Student: The target is a MarR family transcriptional regulator from Microcystis, and the binder is a nanobody.

Target sequence: MLDIFPSKSKDNDTYKGDSGTSAKSDNYLTSEEKSLLSDLLKVNAATVLSFEIETDRIGEANLQDKLEKLADKGYIKVNEEESYKIFTPTWKTRWLRVNGIL

Starting nanobody: QLQLQESGPGLVKPSETLSLTCTVSGGSIKTSNTYWGWIRQPPGKGLEWIGHIYYTGFTLYNPSLENRVTISVDTSKNQFSLKLSSVTAADTAVYYCARVLFPSDDSPPDTVRGQGTLVTVSS

This is the structural model for those sequences.
């Protein structure tokens, strides 16, 4: 069965925790991704702008794209409003923090 | 009625590799929104999550252990495993396998745990 699960709930095809170098190997969290999730947990909910300000990331390139990629992996929930998006951590992310994995 | 049963040696020598297997019955390891993990509790201390694996092979490990830990899954046997290398007396603990189900983004997970198995690291 190739890719039968949505990326959000299955985090794509994931194997033993090597750091994989293939272009399709998004089966792990990088240190940067863990840092983004940790910062999002500090603020609980954010637009991209409020995230930049509250986590001291003003001017960071591609921040919205990075947050949306983590949402595709099931770690961030994206709620769309009329003119902006709100990013919140999912329970999967909160569970990682509570249990010392994040 | 999902059941998890740990198996493996209860005594491991220092510097060797601790190896445990968890056998899952009453349900399939190939299950969406479900992570298969290992927890330990050293004597007199709290529970420490070691890490977990999704049935497709995705893993995340506790940073304190990640350089010594490998978690693997064998879906054909409905089993997953733990290897912890280079053990010392500090690795003596009761080890539990667990299933963590995330039913939605907004709900706490549902966790099922095995009975646990004591592993002693001793000469």
């Amino acid at each position: 069965m190739l890719d039968i699960f949505p990326s959000k709930s299955k985090d794509n095809d994931t194997y033993k925790g090597d750091s994989g170098t293939s272009a399709k190997s998004d089966n792990y969290l990088t240190s940067e991704e863990k840092s983004l999730l940790s910062d999002l947990l500090k603020v609980n909910a954010a637009t991209v702008l409020s995230f930049e300000i509250e986590t001291d990331r003003i001017g960071e390139a591609n921040l919205q794209d990075k947050l949306e990629k983590l949402a595709d992996k099931g770690y961030i929930k994206v709620n769309e409003e009329e003119s902006y998006k709100i990013f919140t951590p999912t329970w999967k992310t909160r569970w990682l923090r509570v249990n010392g994995i994040l | 009625q999902l059941q998890l049963q740990e198996s493996g040696p209860g005594l491991v020598k220092p510097s060797e590799t601790l190896s445990l297997t968890c056998t899952v019955s009453g349900g399939s390891i190939k299950t969406s929104n479900t992570y298969w993990g290992w927890i330990r509790q050293p004597p007199g201390k709290g529970l420490e999550w070691i890490g977990h694996i999704y049935y497709t092979g995705f893993t995340l490990y506790n940073p304190s252990l990640e350089n010594r830990v490998t978690i693997s899954v064998d879906t054909s046997k409905n089993q997953f495993s733990l290897k912890l290398s280079s053990v010392t007396a500090a690795d003596t603990a009761v080890y539990y396998c667990a299933r963590v189900l995330f039913p939605s983004d907004d709900s706490p997970p549902d966790t099922v745990r095995g009975q646990g198995t004591l592993v002693t690291v001793s000469s």

Where is the site?

Tutor: It centres on the target's helical residues Trp91, Lys92, Trp95 and Leu96, with Lys77 on a strand and a loop around Tyr28. All structures and outcomes here are predictions, with no measured affinities behind them. Numbering runs sequentially along each chain rather than by an antibody scheme.

Student: What happens in the first trial, with T56F, T59V and V100F?

Tutor: Predicted affinity is far lower. In the parent sequence, meaning the best design so far, CDR3's Val100 rests against target Trp95. In CDR2, Thr56 grazes target Tyr15 and Thr59 has no stable partner. The variant cannot be placed reliably. Phenylalanine might crowd Trp95, but the three effects cannot be separated.

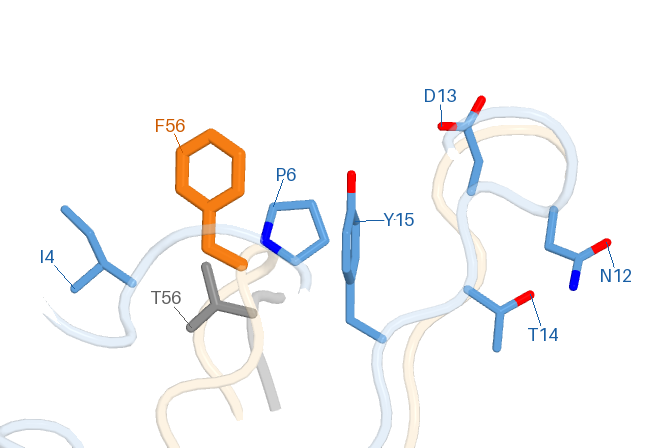
T56F is shown with target Asp13, Thr14 and Tyr15, the old side chain gray, the new one orange and the target's residues blue. In every panel, a dashed line is a polar contact in that particular model; some don't hold up in repeat predictions, and the text doesn't count them.

Student: And P108V alone?

Tutor: It ranks lower than the parent sequence. Pro108 in CDR3 lies against target Trp91, and with valine the pose is uncertain. Proline's ring restricts the backbone, which may shape the loop to meet that tryptophan.

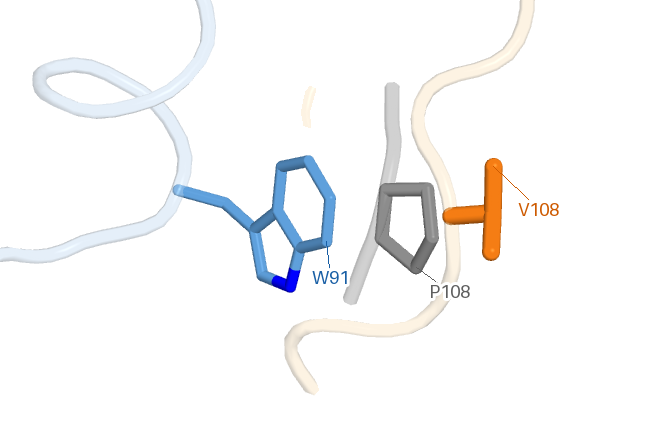
P108V is overlaid on the earlier pose beside target Trp91.

Student: What does Y35F do?

Tutor: The modelled interaction gets stronger, so Y35F enters the parent sequence. Tyr35 in CDR1 touches and hydrogen-bonds to target Lys92. Phenylalanine lacks the hydroxyl and packs against both Lys92 and Trp95, while the pose shifts and binder His52 and Pro109 leave Trp95. A nonpolar ring may better suit the tryptophan and the lysine's hydrocarbon stem.

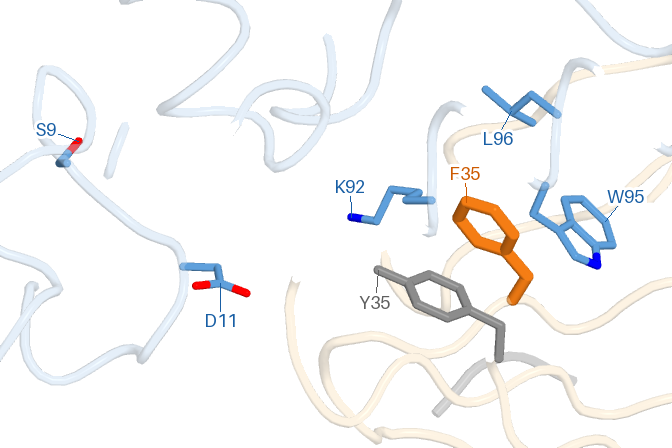
Y35F appears with target Lys92, Trp95 and Leu96.

Student: How about T111S?

Tutor: It ranks far below the new parent sequence. Thr111 in CDR3 has no lasting target contact, and the serine variant has no dependable pose. The contacts do not explain why one methyl group matters so much.

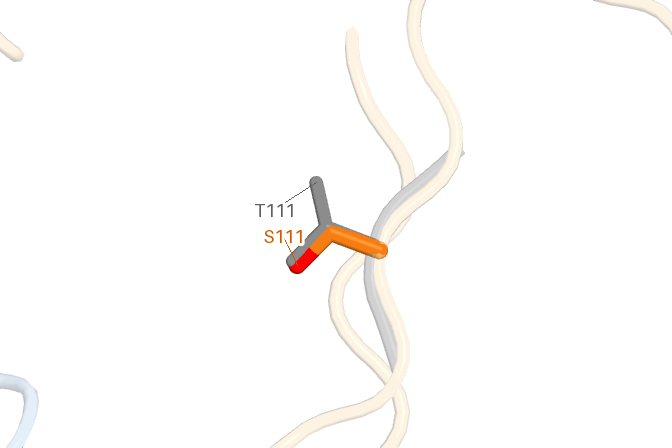
T111S is overlaid on the earlier pose, with no target residue near enough to draw.

Student: What follows from D105L?

Tutor: This replacement is predicted to destabilize the complex greatly. Asp105 in CDR3 sits against target Thr90 and forms a backbone-to-backbone hydrogen bond with Trp91. Leucine could in principle keep that bond, but no convincing pose emerges. Perhaps the loop needs a small polar side chain here.

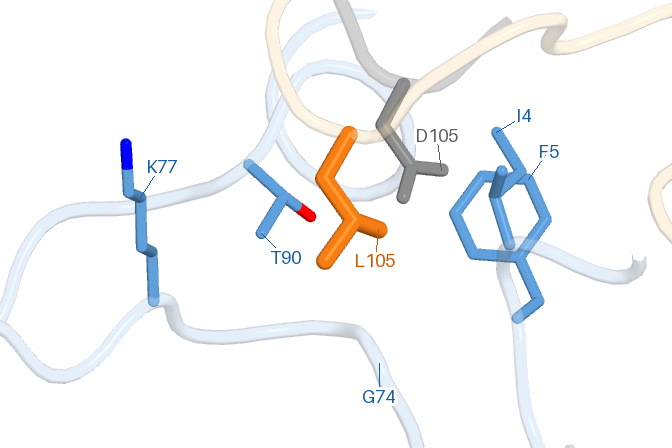
D105L is drawn with target Gly74, Lys77 and Thr90.

Student: And N33Y, T56V and F102Y together?

Tutor: The modelled interaction gets much weaker. Binder Asn33 in CDR1 and Thr56 make no consistent contact, whereas CDR3's Phe102 nestles against target Trp91, Lys92 and Trp95. Burying a hydroxyl there could be costly, but the new pose is unresolved and no replacement is isolated.

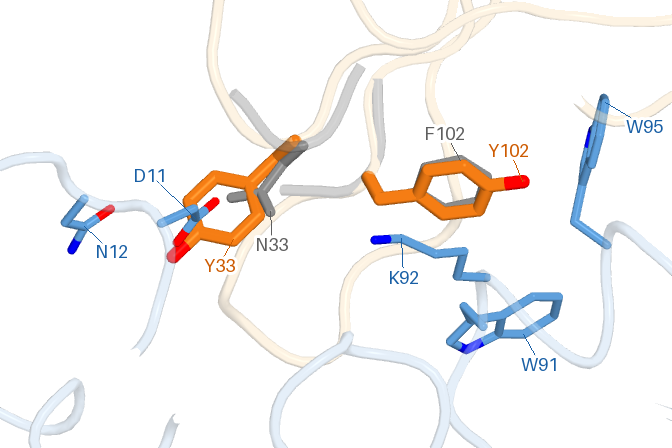
F102Y and N33Y are overlaid on the earlier pose with target Asn12, Trp91, Lys92 and Trp95.

Student: How does Y61N fare?

Tutor: Predicted affinity is lower. Either side chain at this CDR2 position only brushes target Ile101. In the shifted pose, binder Leu2 meets target Asp13, binder Arg99 forms a salt bridge with it, and binder Leu47 reaches target Phe5. Binder Asp106 stops packing against target Lys77. Added contacts need not mean a better design.

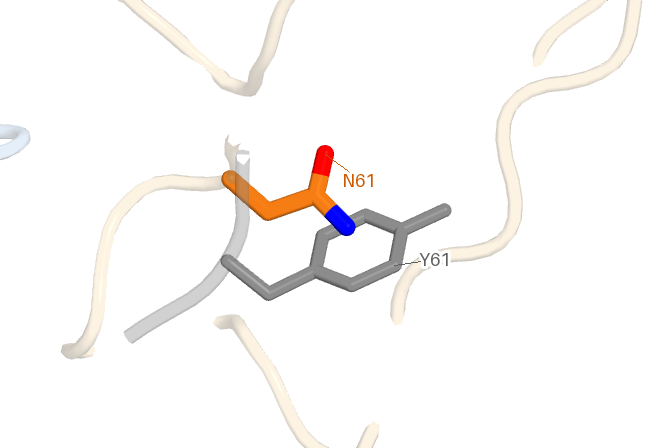
Y61N is shown with no target residue close enough to draw.

Student: What about D105Y?

Tutor: It ranks lower. With tyrosine there is no trustworthy pose in which to check Asp105's contacts with target Thr90 and Trp91. Both leucine and tyrosine lose ground, suggesting that aspartate's size or charge matters.

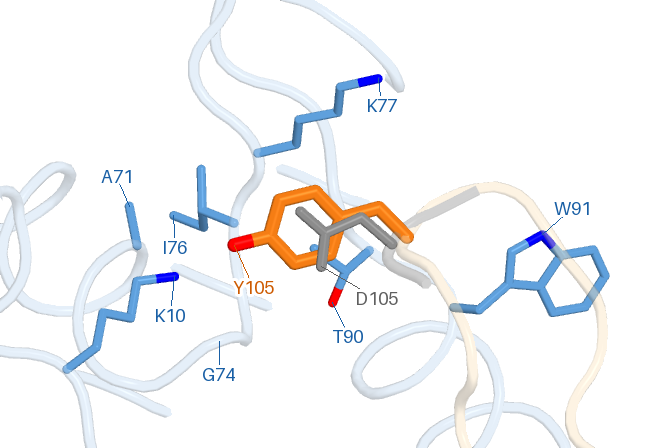
D105Y is overlaid on the earlier pose near target Lys77, Thr90 and Trp91.

Student: And L60Y?

Tutor: It is predicted to destabilize the complex. Leu60 in CDR2 makes a hydrophobic contact with target Leu96. A larger, rigid ring with a polar tip may fit poorly there, though its placement is uncertain.

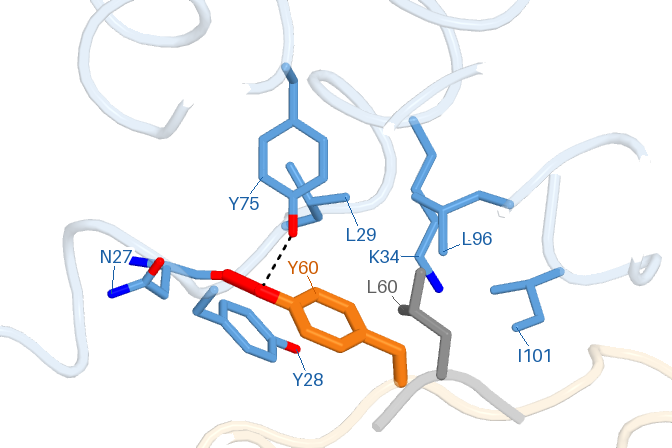
L60Y appears among target Tyr28, Leu29, Leu96 and Ile101.

Student: What comes of Y55W, V100L and F102E?

Tutor: Predicted affinity is much lower. Tyr55 in CDR2 has no regular partner, but binder Val100 and Phe102 both touch target Trp95, and Phe102 also covers Trp91 and Lys92. The variant has no clear pose. Trading a ring for a charge on this aromatic patch is a plausible cause, though it is not tested alone.

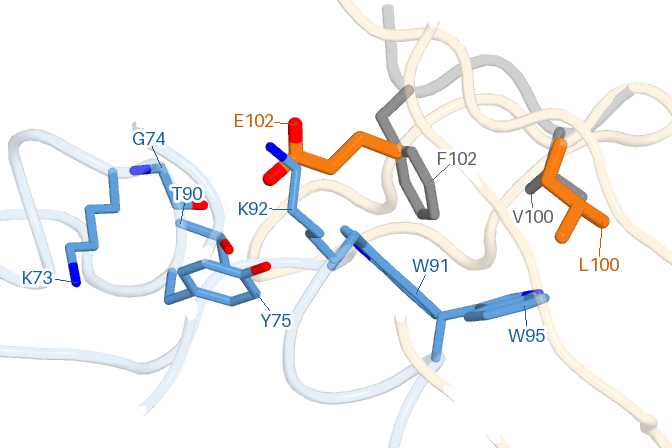
F102E and V100L are overlaid on the earlier pose with target Trp91, Lys92 and Trp95.

Student: What does T56V do by itself?

Tutor: The modelled interaction gets weaker. Neither threonine nor valine holds a target contact, yet the pose moves and binder Phe58 loses target Asn27. The two side chains are similar in shape, so threonine's hydroxyl may support CDR2 indirectly.

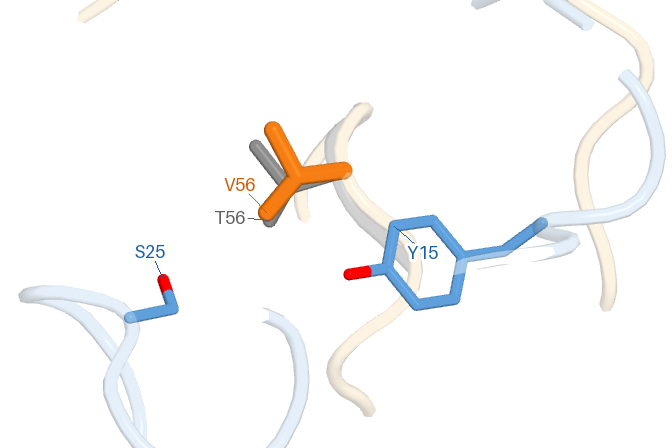
T56V is shown with target Tyr15 and Ser25, the old binder overlaid on the new pose.

Student: And the trial with Y55G, F58Y and V100T?

Tutor: That design ranks lower. Phe58 in CDR2 leans on target Asn27 and Tyr28, whereas Tyr58 only skims Ser22. Binder Thr100 keeps valine's contact with Trp95, and position 55 still has no firm partner. As the pose shifts, binder Leu60 trades target Leu96 for Leu29, and Pro109 regains Trp95. The lost loop packing may contribute.

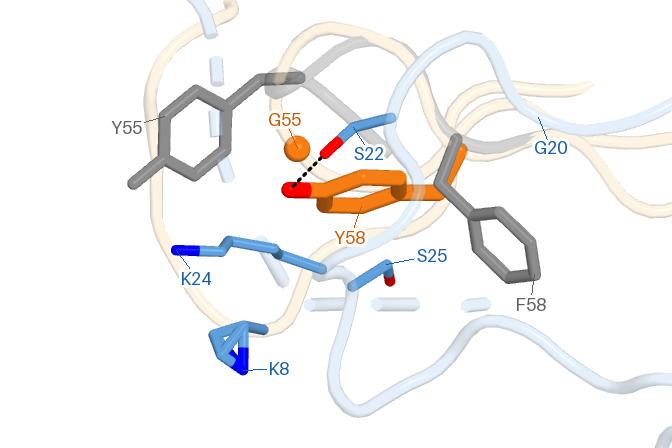
F58Y and Y55G are shown with target Ser22, Lys24 and Ser25, the old binder overlaid on the new pose.

Student: How do F58E, L101E and D106Y perform?

Tutor: Together they are predicted to destabilize the complex severely. In the parent sequence, Phe58 meets target Asn27 and Tyr28, while CDR3's Leu101 has no persistent contact. Binder Asp106 forms a salt bridge with target Lys77 and a backbone hydrogen bond to Trp91. Tyrosine cannot supply that charge pair, which may matter, but there is no reliable pose to inspect.

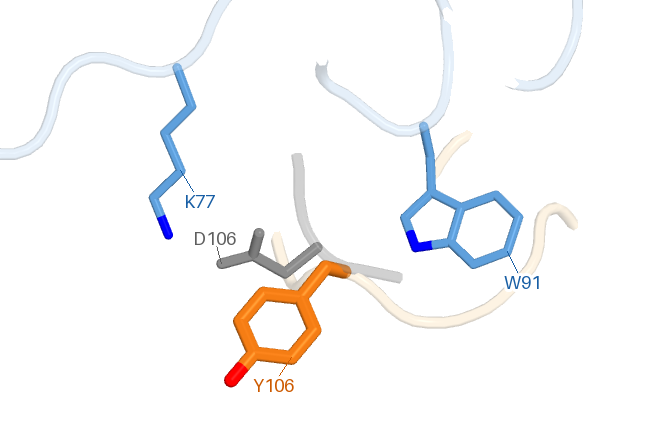
D106Y is overlaid on the earlier pose beside target Lys77 and Trp91.

Student: What about F58I, D106G and S107F?

Tutor: The variant ranks far lower, and its pose is undetermined. Isoleucine removes the ring facing target Asn27 and Tyr28, glycine removes the charge facing Lys77, and phenylalanine adds bulk where Ser107 just reaches Trp91. Any of these could contribute, as could glycine's flexibility in CDR3.

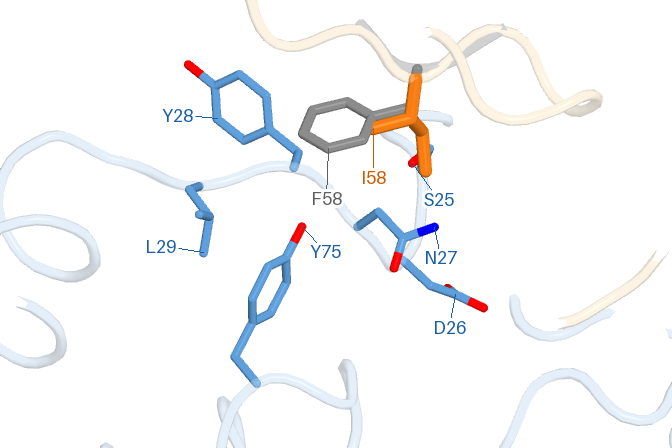
F58I is overlaid on the earlier pose near target Asp26, Asn27 and Tyr28.

Student: And S32G, L60H and S107A?

Tutor: Predicted affinity is lower. Binder His60 contacts target Ile101, where leucine contacts Leu96. Position 32 in CDR1 stays without a stable partner, and 107 still grazes Trp91. In the altered pose, binder Trp49 gains Ile101 but loses its hydrogen bond to target Asn99, and binder His52 returns to Trp95. Alongside L60Y, this suggests that position 60 prefers an aliphatic side chain.

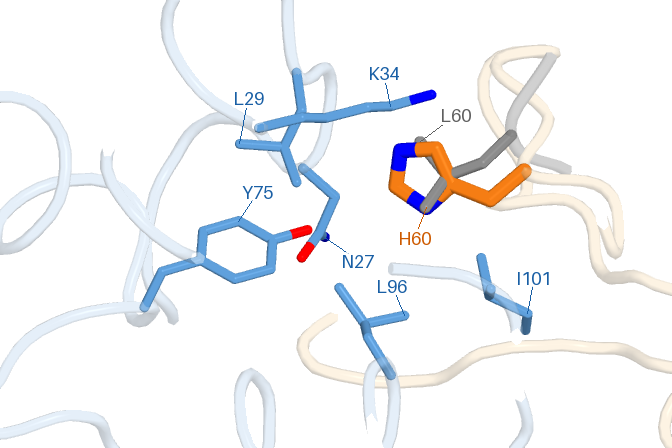
L60H is drawn with target Leu29, Leu96 and Ile101.

Student: What happens with Y54E, F58E and P103I?

Tutor: The modelled interaction gets much stronger, and all three are kept. In CDR2, Tyr54 rests on target Asn27, whereas Glu54 forms a salt bridge with Lys92. Glu58 retains phenylalanine's packing with Tyr28 but not Asn27, and CDR3 position 103 has no steady partner before or after.

The pose shifts: binder Leu47 meets target Phe5, Trp49 meets Ile101, and Thr59 hydrogen-bonds to the backbone of Asp26. Trp49 loses its hydrogen bond to Asn99, and Asp106 loses its packing against Lys77 but keeps the salt bridge. The new charge pair is an appealing explanation, but no replacement is isolated, and F58E also occurs in a combination that ranks far lower.

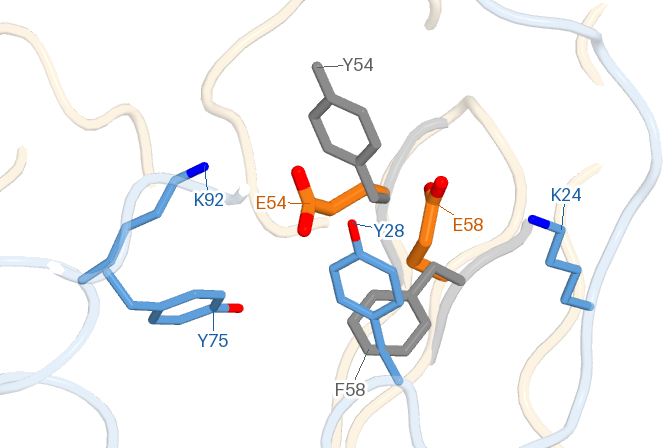
F58E and Y54E are shown with target Tyr28 and Lys92, the old binder overlaid on the new pose.

Student: Which design is best overall?

Tutor: The one carrying Y35F, Y54E, F58E and P103I. It ranks far higher than the start, with moderate confidence in its predicted interface.

Its sequence: QLQLQESGPGLVKPSETLSLTCTVSGGSIKTSNTFWGWIRQPPGKGLEWIGHIEYTGETLYNPSLENRVTISVDTSKNQFSLKLSSVTAADTAVYYCARVLFISDDSPPDTVRGQGTLVTVSS

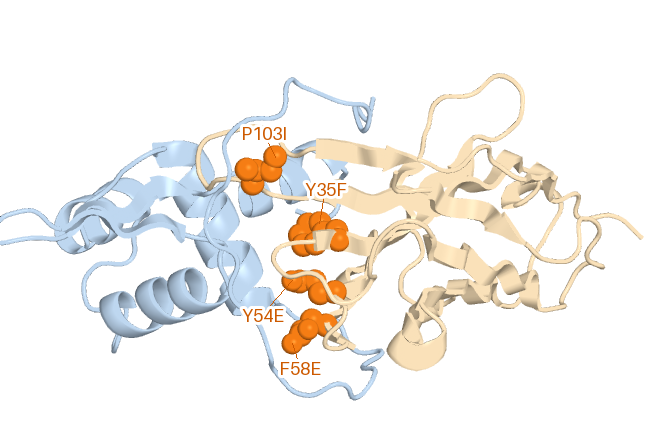
The whole final complex shows the target in pale blue, the binder in pale orange and the side chains changed from the start as orange spheres.

Student: So what does this target want from a binder?

Tutor: The predictions favor nonpolar cover for target Trp91 and Trp95, supplied by binder Phe35, Trp49, Val100, Phe102, Pro108 and Pro109. They favor acidic partners for the lysines, with binder Glu54 facing Lys92 and Asp106 facing Lys77, plus Asp105 beside target Thr90. Along the target's Tyr28 loop, binder Glu58 and Leu60 provide packing, while Thr59, Tyr61 and Glu66 provide hydrogen bonds. The framework's hydrophobic Ile39, Leu47 and Pro63 add contact with target Ile4, Phe5 or Ile101.

They argue against bulky uncharged residues at binder position 105, polar rings at 60, valine at 108 and asparagine at 61. Replacing Val100, Phe102 or Asp106 also looks risky, though that evidence comes only from combinations. They also favor keeping Thr56 and Thr111, where even conservative replacements rank lower despite the lack of steady target contact.